# Editing a nanobody against archaeal translation initiation factor IF-5A

The target was translation initiation factor IF-5A from Archaea. The site lay toward its C-terminal end, on a surface of β-strands and adjoining loops.

Target sequence: MPGTTRVEVRTLKVGRYVALDDNAYKILGMSKSKPGKHGGAKARIELEDIFTGQKKSHVSPVTDSINVPMIEKGSAIITHIDGGEVHAMDNKTYETLILPLDGMSLEAGGEILWMEAMGRYKIIRDH

Starting nanobody sequence: QVQLQESGGGLVQAGGSLRLSCAASGNIDDFPIMGWYRQAPGKEREFVAAINIVGPTAYADSVKGRFTISRDNAKNTVYLQMNSLKPEDTAVYYCASLNSKYWGQGTQVTVSS

Folding the sequences together gives this model.
Amino acid sequence: MPGTTRVEVRTLKVGRYVALDDNAYKILGMSKSKPGKHGGAKARIELEDIFTGQKKSHVSPVTDSINVPMIEKGSAIITHIDGGEVHAMDNKTYETLILPLDGMSLEAGGEILWMEAMGRYKIIRDH
Amino acid sequence: QVQLQESGGGLVQAGGSLRLSCAASGNIDDFPIMGWYRQAPGKEREFVAAINIVGPTAYADSVKGRFTISRDNAKNTVYLQMNSLKPEDTAVYYCASLNSKYWGQGTQVTVSS
């Protein structure tokens, strides 16, 4: 899967990320259990979609591999806002980025911080 | 300190062309992103085009394919080539330095049908 690496489920920690079904998730919680005498240990992983905020649970054997998304962050200068889309020029690459406004109060010339995972962008509001 | 001076506005028939210029004072490194904005009577100022110091550009959808922004860093000057002009392009055009939030005084463009 492009934009990801693989790790064992046992190495995951709260606050880190996973990629499932082409979506990036932040790990909110983890617990482990042993189902019966002949079952291997499993992890129950509580997840939040980075871009939508939708929550879900994922269960996997601790010995399985799972994708971890590559996270990029940067800053950009806003050129304009059009119909709920923020258009900005990246301060490092100077490429035009298009990001959701998400109800923020922004204007041309303002500087934003952004993050990218698996081809999707968002403005880091609290950063 | 940045000062921006627009020129090249005027009256033109629909379908015609104009070239706007924006001369900037000060160090070229103080103008990494320059832009053109416009304001028609009774309307809010709107984005037209932007250009960064290394060349990449952005355009409003309403002007794509008709307007071209360019810059001459040796002269500290930004240009807006406006082709296929429409009455809807009638406005005062402002040059801006986005990083420093400086604006020029504006130049009037009037497109008659």
């Amino acid at each position: 899967m492009p934009g990801t690496t693989r790790v064992e489920v046992r190495t995951l920690k709260v606050g880190r990320y996973v990629a499932l079904d082409d979506n990036a998730y932040k790990i909110l919680g983890m617990s482990k259990s042993k189902p019966g005498k002949h079952g291997g240990a499993k992890a129950r992983i509580e997840l939040e979609d980075i871009f939508t905020g939708q929550k879900k649970s994922h269960v996997s054997p601790v010995t399985d591999s799972i994708n971890v998304p590559m996270i990029e962050k940067g800053s950009a200068i806003i050129t304009h806002i059009d119909g709920g889309e923020v258009h900005a020029m990246d301060n490092k690459t100077y490429e035009t980025l298009i990001l959701p406004l998400d109800g923020m109060s922004l204007e041309a010339g303002g500087e934003i911080l952004w993050m990218e995972a698996m081809g999707r962008y968002k403005i880091i509001r609290d950063h | 300190q940045v000062q921006l001076q627009e020129s090249g506005g005027g009256l033109v028939q629909a379908g015609g062309s104009l070239r706007l210029s924006c001369a900037a004072s000060g160090n070229i490194d103080d103008f990494p992103i320059m832009g053109w904005y416009r304001q028609a009577p009774g309307k809010e100022r709107e984005f037209v085009a932007a250009i960064n110091i290394v060349g990449p550009t952005a355009y409003a959808d309403s002007v794509k394919g008709r307007f071209t922004i360019s810059r001459d860093n040796a002269k500290n000057t930004v240009y807006l080539q406006m082709n296929s002009l429409k009455p809807e392009d009638t406005a005062v055009y402002y040059c801006a330095s986005l990083n420093s939030k400086y604006w020029g005084q504006g130049t009037q463009v009037t497109v008659s049908s």

All structures and binding effects described here were computational predictions, not measurements. Residues were numbered sequentially along each chain, without an antibody numbering scheme.

In the starting model, the binder's CDR1 residue I33 lay against target I77 and M89. CDR2 met target T79 and Y94, and CDR3 reached target T79 and G109. From the framework, Y37 hydrogen-bonded to the backbone of target T79, and F47 rested against target T79 and H80. Each variant edited the running best, initially this nanobody.

## Variant 1: P32K/A50V

With P32K/A50V, the binder was predicted to bind better. In CDR2, V50 kept alanine's contact with target T79 and added M89, although binder F47 lost T79. In CDR1, K32 grazed target Y94, whereas proline had made no steady contact. Either edit could have helped, and both entered the running best.

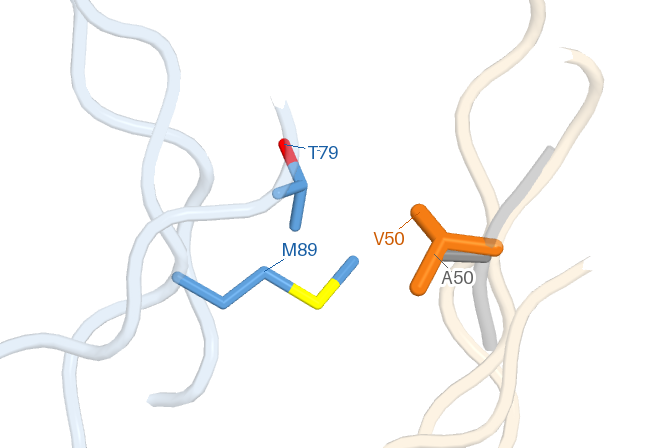
A50V beside target T79 and M89, with the old side chain gray, the new one orange and target residues blue. Here and below, any dashes link polar atoms that lie close in one sampled model; a bond that most other predictions lack is treated as absent in the text.

## Variant 2: N52R

Once the binder acquired N52R, the complex was expected to be far less stable. Like asparagine, arginine at this CDR2 position met target M89 and Y94, but binder V54 lost its contact with Y94. The long, charged side chain may have crowded the loop. N52 was retained.

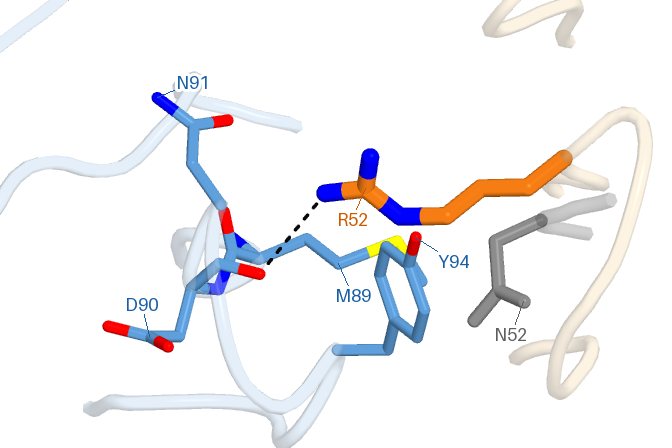
N52R with target M89, D90, N91 and Y94.

## Variant 3: V54I/L98P

Modeling suggested that V54I/L98P greatly loosened binding, and the pair was dropped. Binder V54 had rested on target Y94, and CDR3 residue L98 on target T79 and G109. No reliable binding arrangement emerged. Proline may have distorted the CDR3 backbone, but its effect was not isolated.

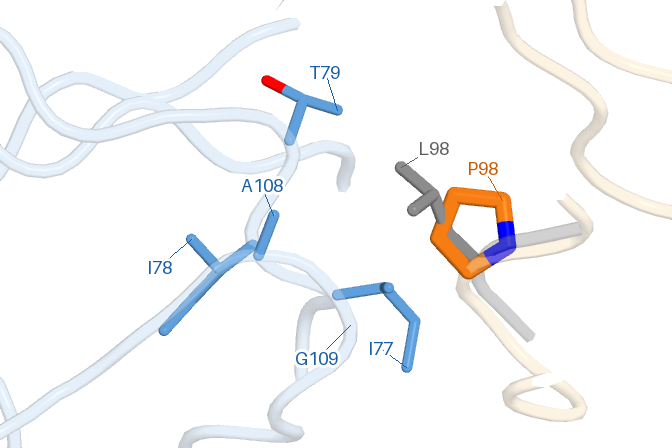
L98P near target T79, A108 and G109.

## Variant 4: I53Y

As for I53Y, predicted binding stayed about the same. Tyrosine in CDR2 only brushed target Y94, as isoleucine had, so the ring apparently found little to cover. Binder V50 lost target M89, and the edit was not kept.

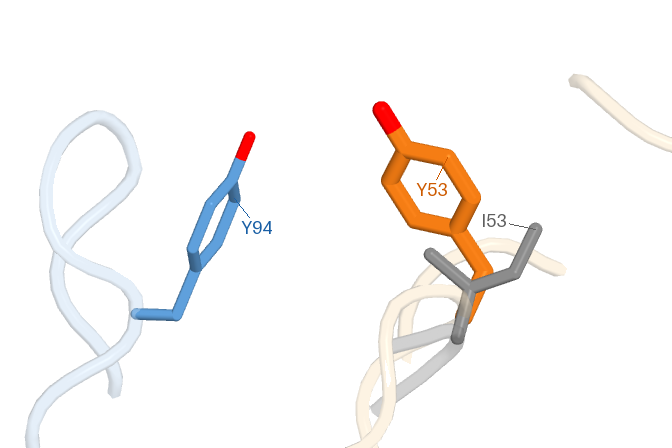
I53Y beside target Y94.

## Variant 5: P56Y/L98Y

With P56Y/L98Y, the computed complex was far less stable. P56 in CDR2 had skimmed target M89 and Y94, while binder L98 had covered target T79 and G109. The variant could not be placed with confidence, leaving the role of each tyrosine unresolved. Both were discarded.

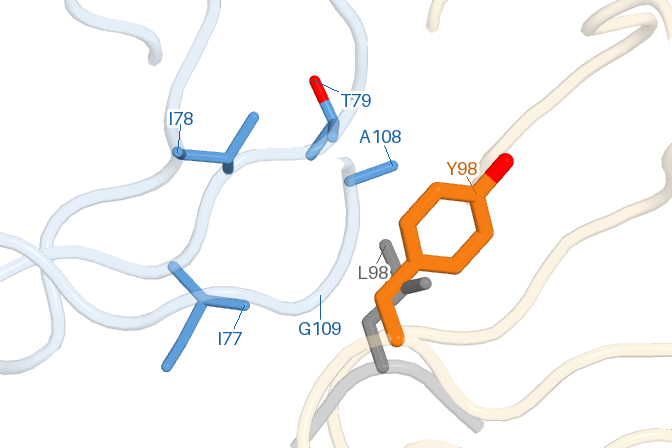
L98Y near target T79, A108 and G109.

## Variant 6: I33V/I53L

The model suggested that I33V/I53L left binding essentially unchanged. The shorter V33 only grazed target I77 and M89, L53 gave up a faint contact with target Y94, and binder V50 lost target M89. Looser packing here seemed tolerable, but neither edit was carried forward.

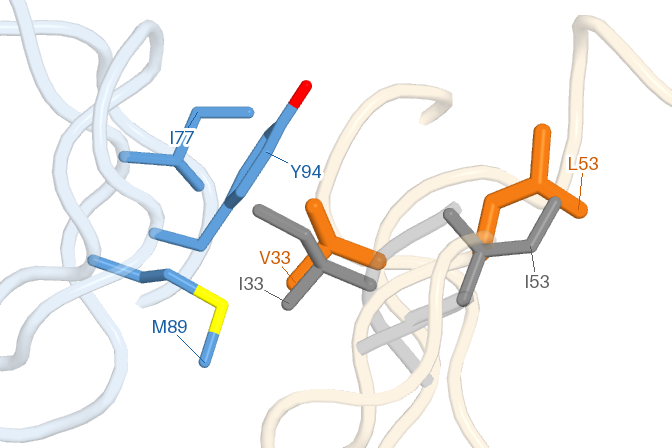
I33V/I53L with target I77, M89 and Y94.

## Variant 7: P56L/L98M

The binder carrying P56L/L98M was predicted to bind about as well as before. Position 56 traded light contacts with target M89 and Y94 for packing against E95. M98 shifted from target T79 and G109 to A108, which binder Y37 no longer touched. Flexible, nonpolar methionine may have stood in for leucine, but the running best was unchanged.

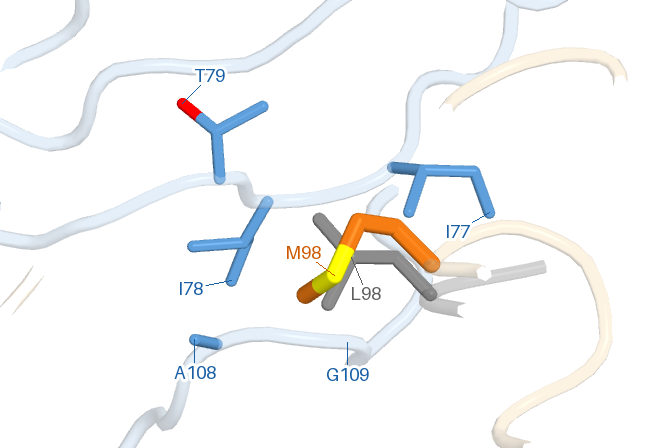
L98M near target T79, A108 and G109.

## Variant 8: N52F/K101S

After N52F/K101S, the complex was expected to be less stable. F52 still met target M89 and Y94, but binder V50 lost M89, and S101 in CDR3 lacked lysine's light touch on target G109. Bulk at 52 was a plausible cause, as with arginine, though K101S could have contributed. Neither was kept.

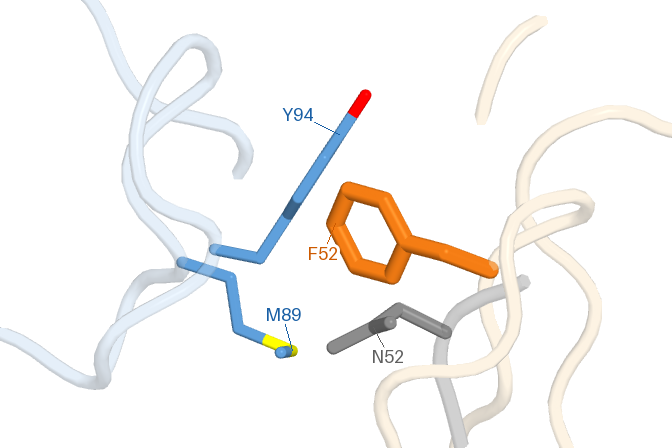
N52F beside target M89 and Y94.

## Variant 9: V50A

Modeling indicated that the reversion V50A made little difference to binding. Alanine kept target T79 and lost M89, while binder F47 regained T79, perhaps in compensation. Valine alone therefore seemed unlikely to explain the gain in variant 1, although it stayed in the running best.

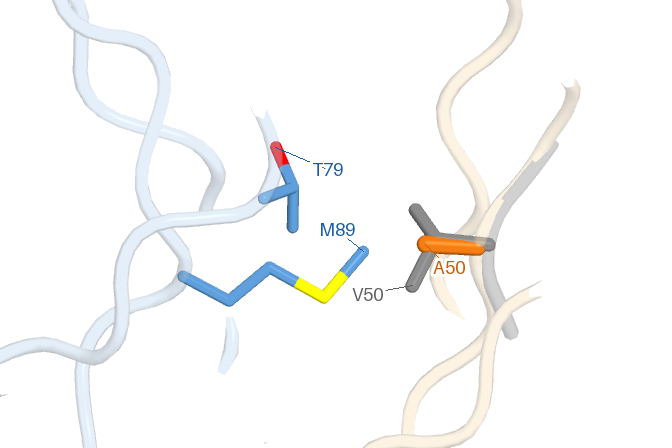
V50A beside target T79 and M89.

## Variant 10: I33E/T57D

With I33E/T57D, the binder was predicted to bind far worse. I33 had lain against target I77 and M89, and T57 in CDR2 had brushed that same methionine. No dependable complex was found, possibly because carboxylates are costly to bury against nonpolar side chains. The pair was dropped.

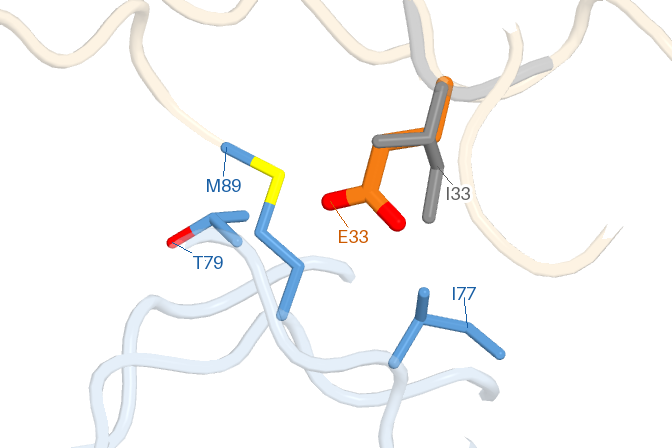
I33E laid onto the earlier design's pose, near target I77, T79 and M89.

## Variant 11: L98N

Once the binder acquired L98N, the computed complex was far less stable. Leucine had covered target T79 and G109, whereas the variant had no convincing placement. Polar asparagine probably could not replace that hydrophobic packing, and L98 stayed.

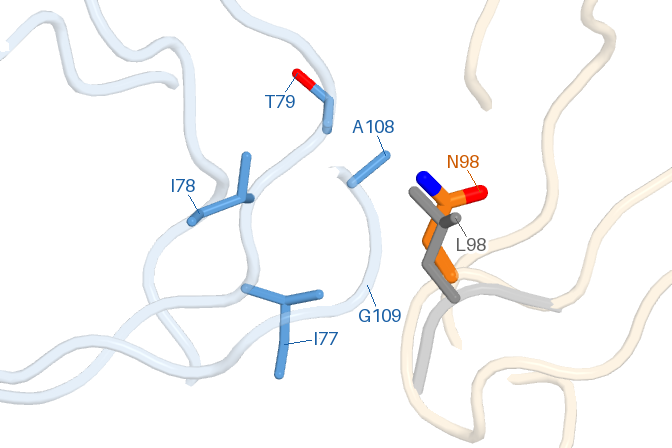
L98N superimposed on the earlier design's pose, near target T79, A108 and G109.

## Variant 12: L98F

The model suggested that L98F loosened binding sharply. The ring kept target T79 but exchanged G109 for A108. Binder K101 settled against target G109, and binder V50 lost target M89. Hydrophobicity alone thus seemed insufficient at 98, where shape probably mattered too. The edit was rejected.

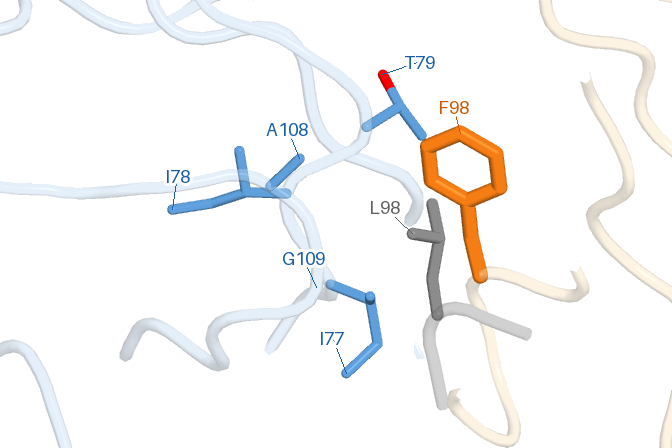
L98F near target T79, A108 and G109.

## Variant 13: K32W

As for K32W, predicted binding was about as strong as before. Tryptophan spread across target I77, N91 and Y94, where lysine had only grazed Y94, while binder V50 lost target M89. The broader contact brought no evident benefit, so K32 remained.

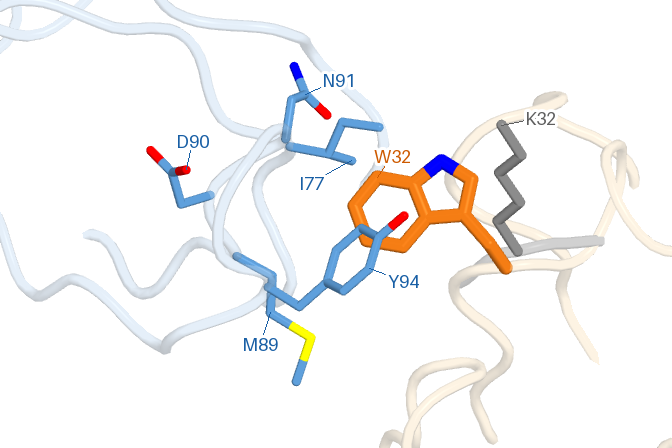
K32W with target I77, N91 and Y94.

## Variant 14: P56R/A58E

With P56R/A58E, the complex was expected to be more stable. R56 left proline's faint contacts to lie against target E95. Also in CDR2, where alanine had skimmed target T96, E58 met target H80 and H87 and hydrogen-bonded to H87. Long, charged side chains plausibly suited this polar region, though their contributions were not separated. This became the running best.

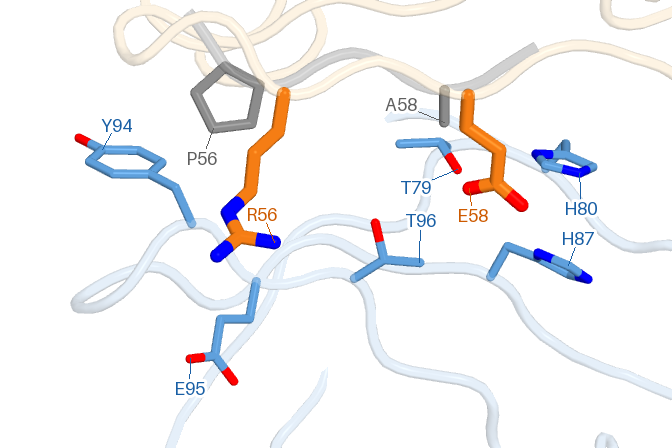
P56R/A58E with target H80, H87, E95 and T96.

## Variant 15: I33V/L98I

Modeling suggested that I33V/L98I weakened binding relative to the new running best. V33 kept target M89 but lost I77. I98 kept target T79 but lost A108 and G109, although binder K101 picked up G109. Since I33V had been tolerated in variant 6, β-branching at 98 was the likelier cause. Both edits were dropped.

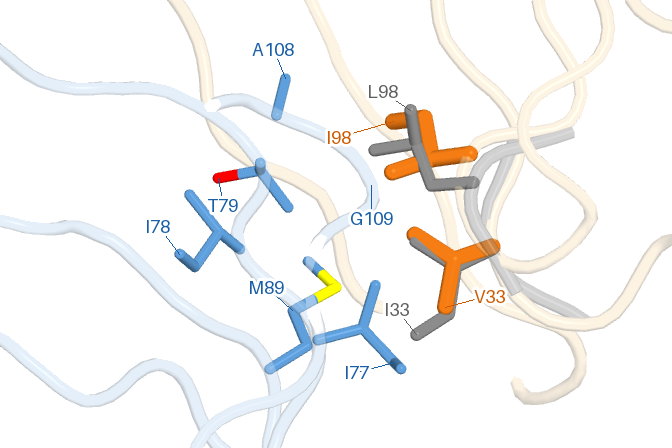
I33V/L98I with target I77, T79, M89, A108 and G109.

## Variant 16: I33T

The binder carrying I33T was predicted to bind about as well as before. Threonine lost target I77 and only brushed M89, suggesting that close packing here was dispensable. I33 was nevertheless retained.

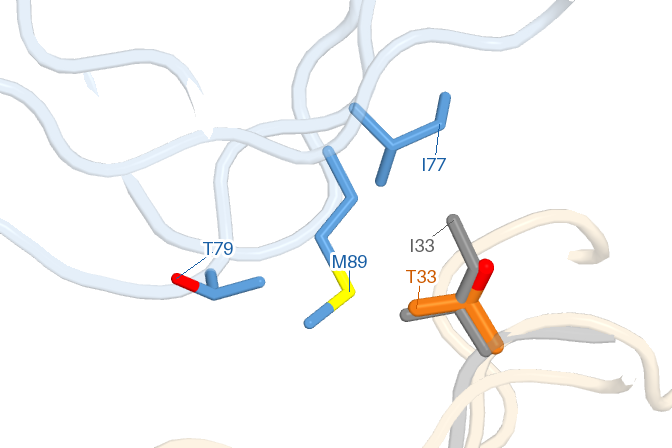
I33T near target I77, T79 and M89.

## Variant 17: N52S

After N52S, the computed complex was more stable. Serine kept the contacts with target M89 and Y94 but lacked asparagine's hydrogen bond to the Y94 backbone. Binder R56 now also lay against target Y94, so the smaller residue may have let CDR2 settle closer. The edit was kept.

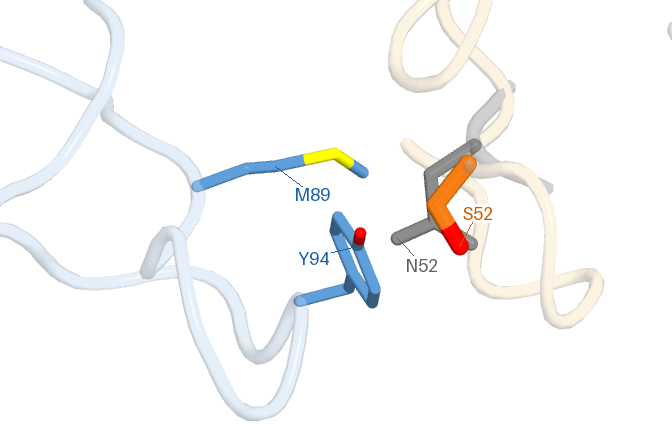
N52S beside target M89 and Y94.

## The final design

Variant 17 was the overall best. It carried P32K/A50V/N52S/P56R/A58E and was predicted to bind far better than the start, with a confidently modeled interface.

Final sequence: QVQLQESGGGLVQAGGSLRLSCAASGNIDDFKIMGWYRQAPGKEREFVAVISIVGRTEYADSVKGRFTISRDNAKNTVYLQMNSLKPEDTAVYYCASLNSKYWGQGTQVTVSS

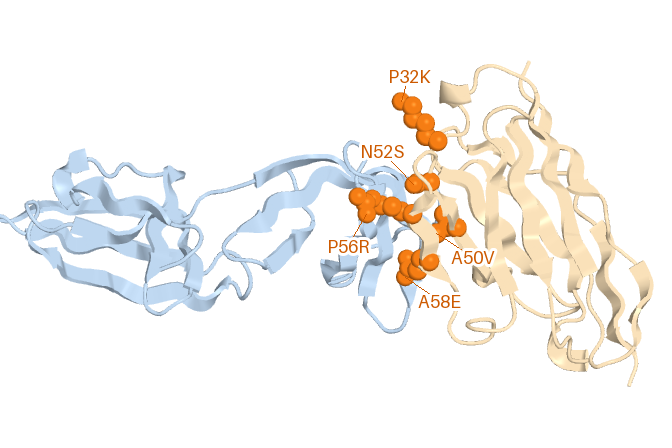
The final complex, with the target pale blue, the binder pale orange and side chains that differ from the start as orange spheres.

## What the target wanted from a binder

The predictions favored leucine at binder position 98, against target T79, A108 and G109. Methionine was tolerated in a paired edit. The unedited framework supported this region, with Y37 hydrogen-bonded to the backbone of target T79 and F47 against target H80.

Around target I77, M89 and Y94, the models favored a small serine at binder position 52, surrounded by the nonpolar I33, V50, I53 and V54. Positions 32, 33, 50 and 53 allowed some variation. At the polar edge, the models favored binder R56 and E58 together. R56 lay against target Y94 and E95 and hydrogen-bonded to the T93 backbone, while E58 engaged target H80 and H87.

The predictions argued most directly against asparagine or phenylalanine at 98 and arginine at 52. Paired edits also cautioned, less conclusively, against proline, tyrosine or isoleucine at 98, phenylalanine at 52, and acidic residues at 33 and 57 facing the target's nonpolar patch.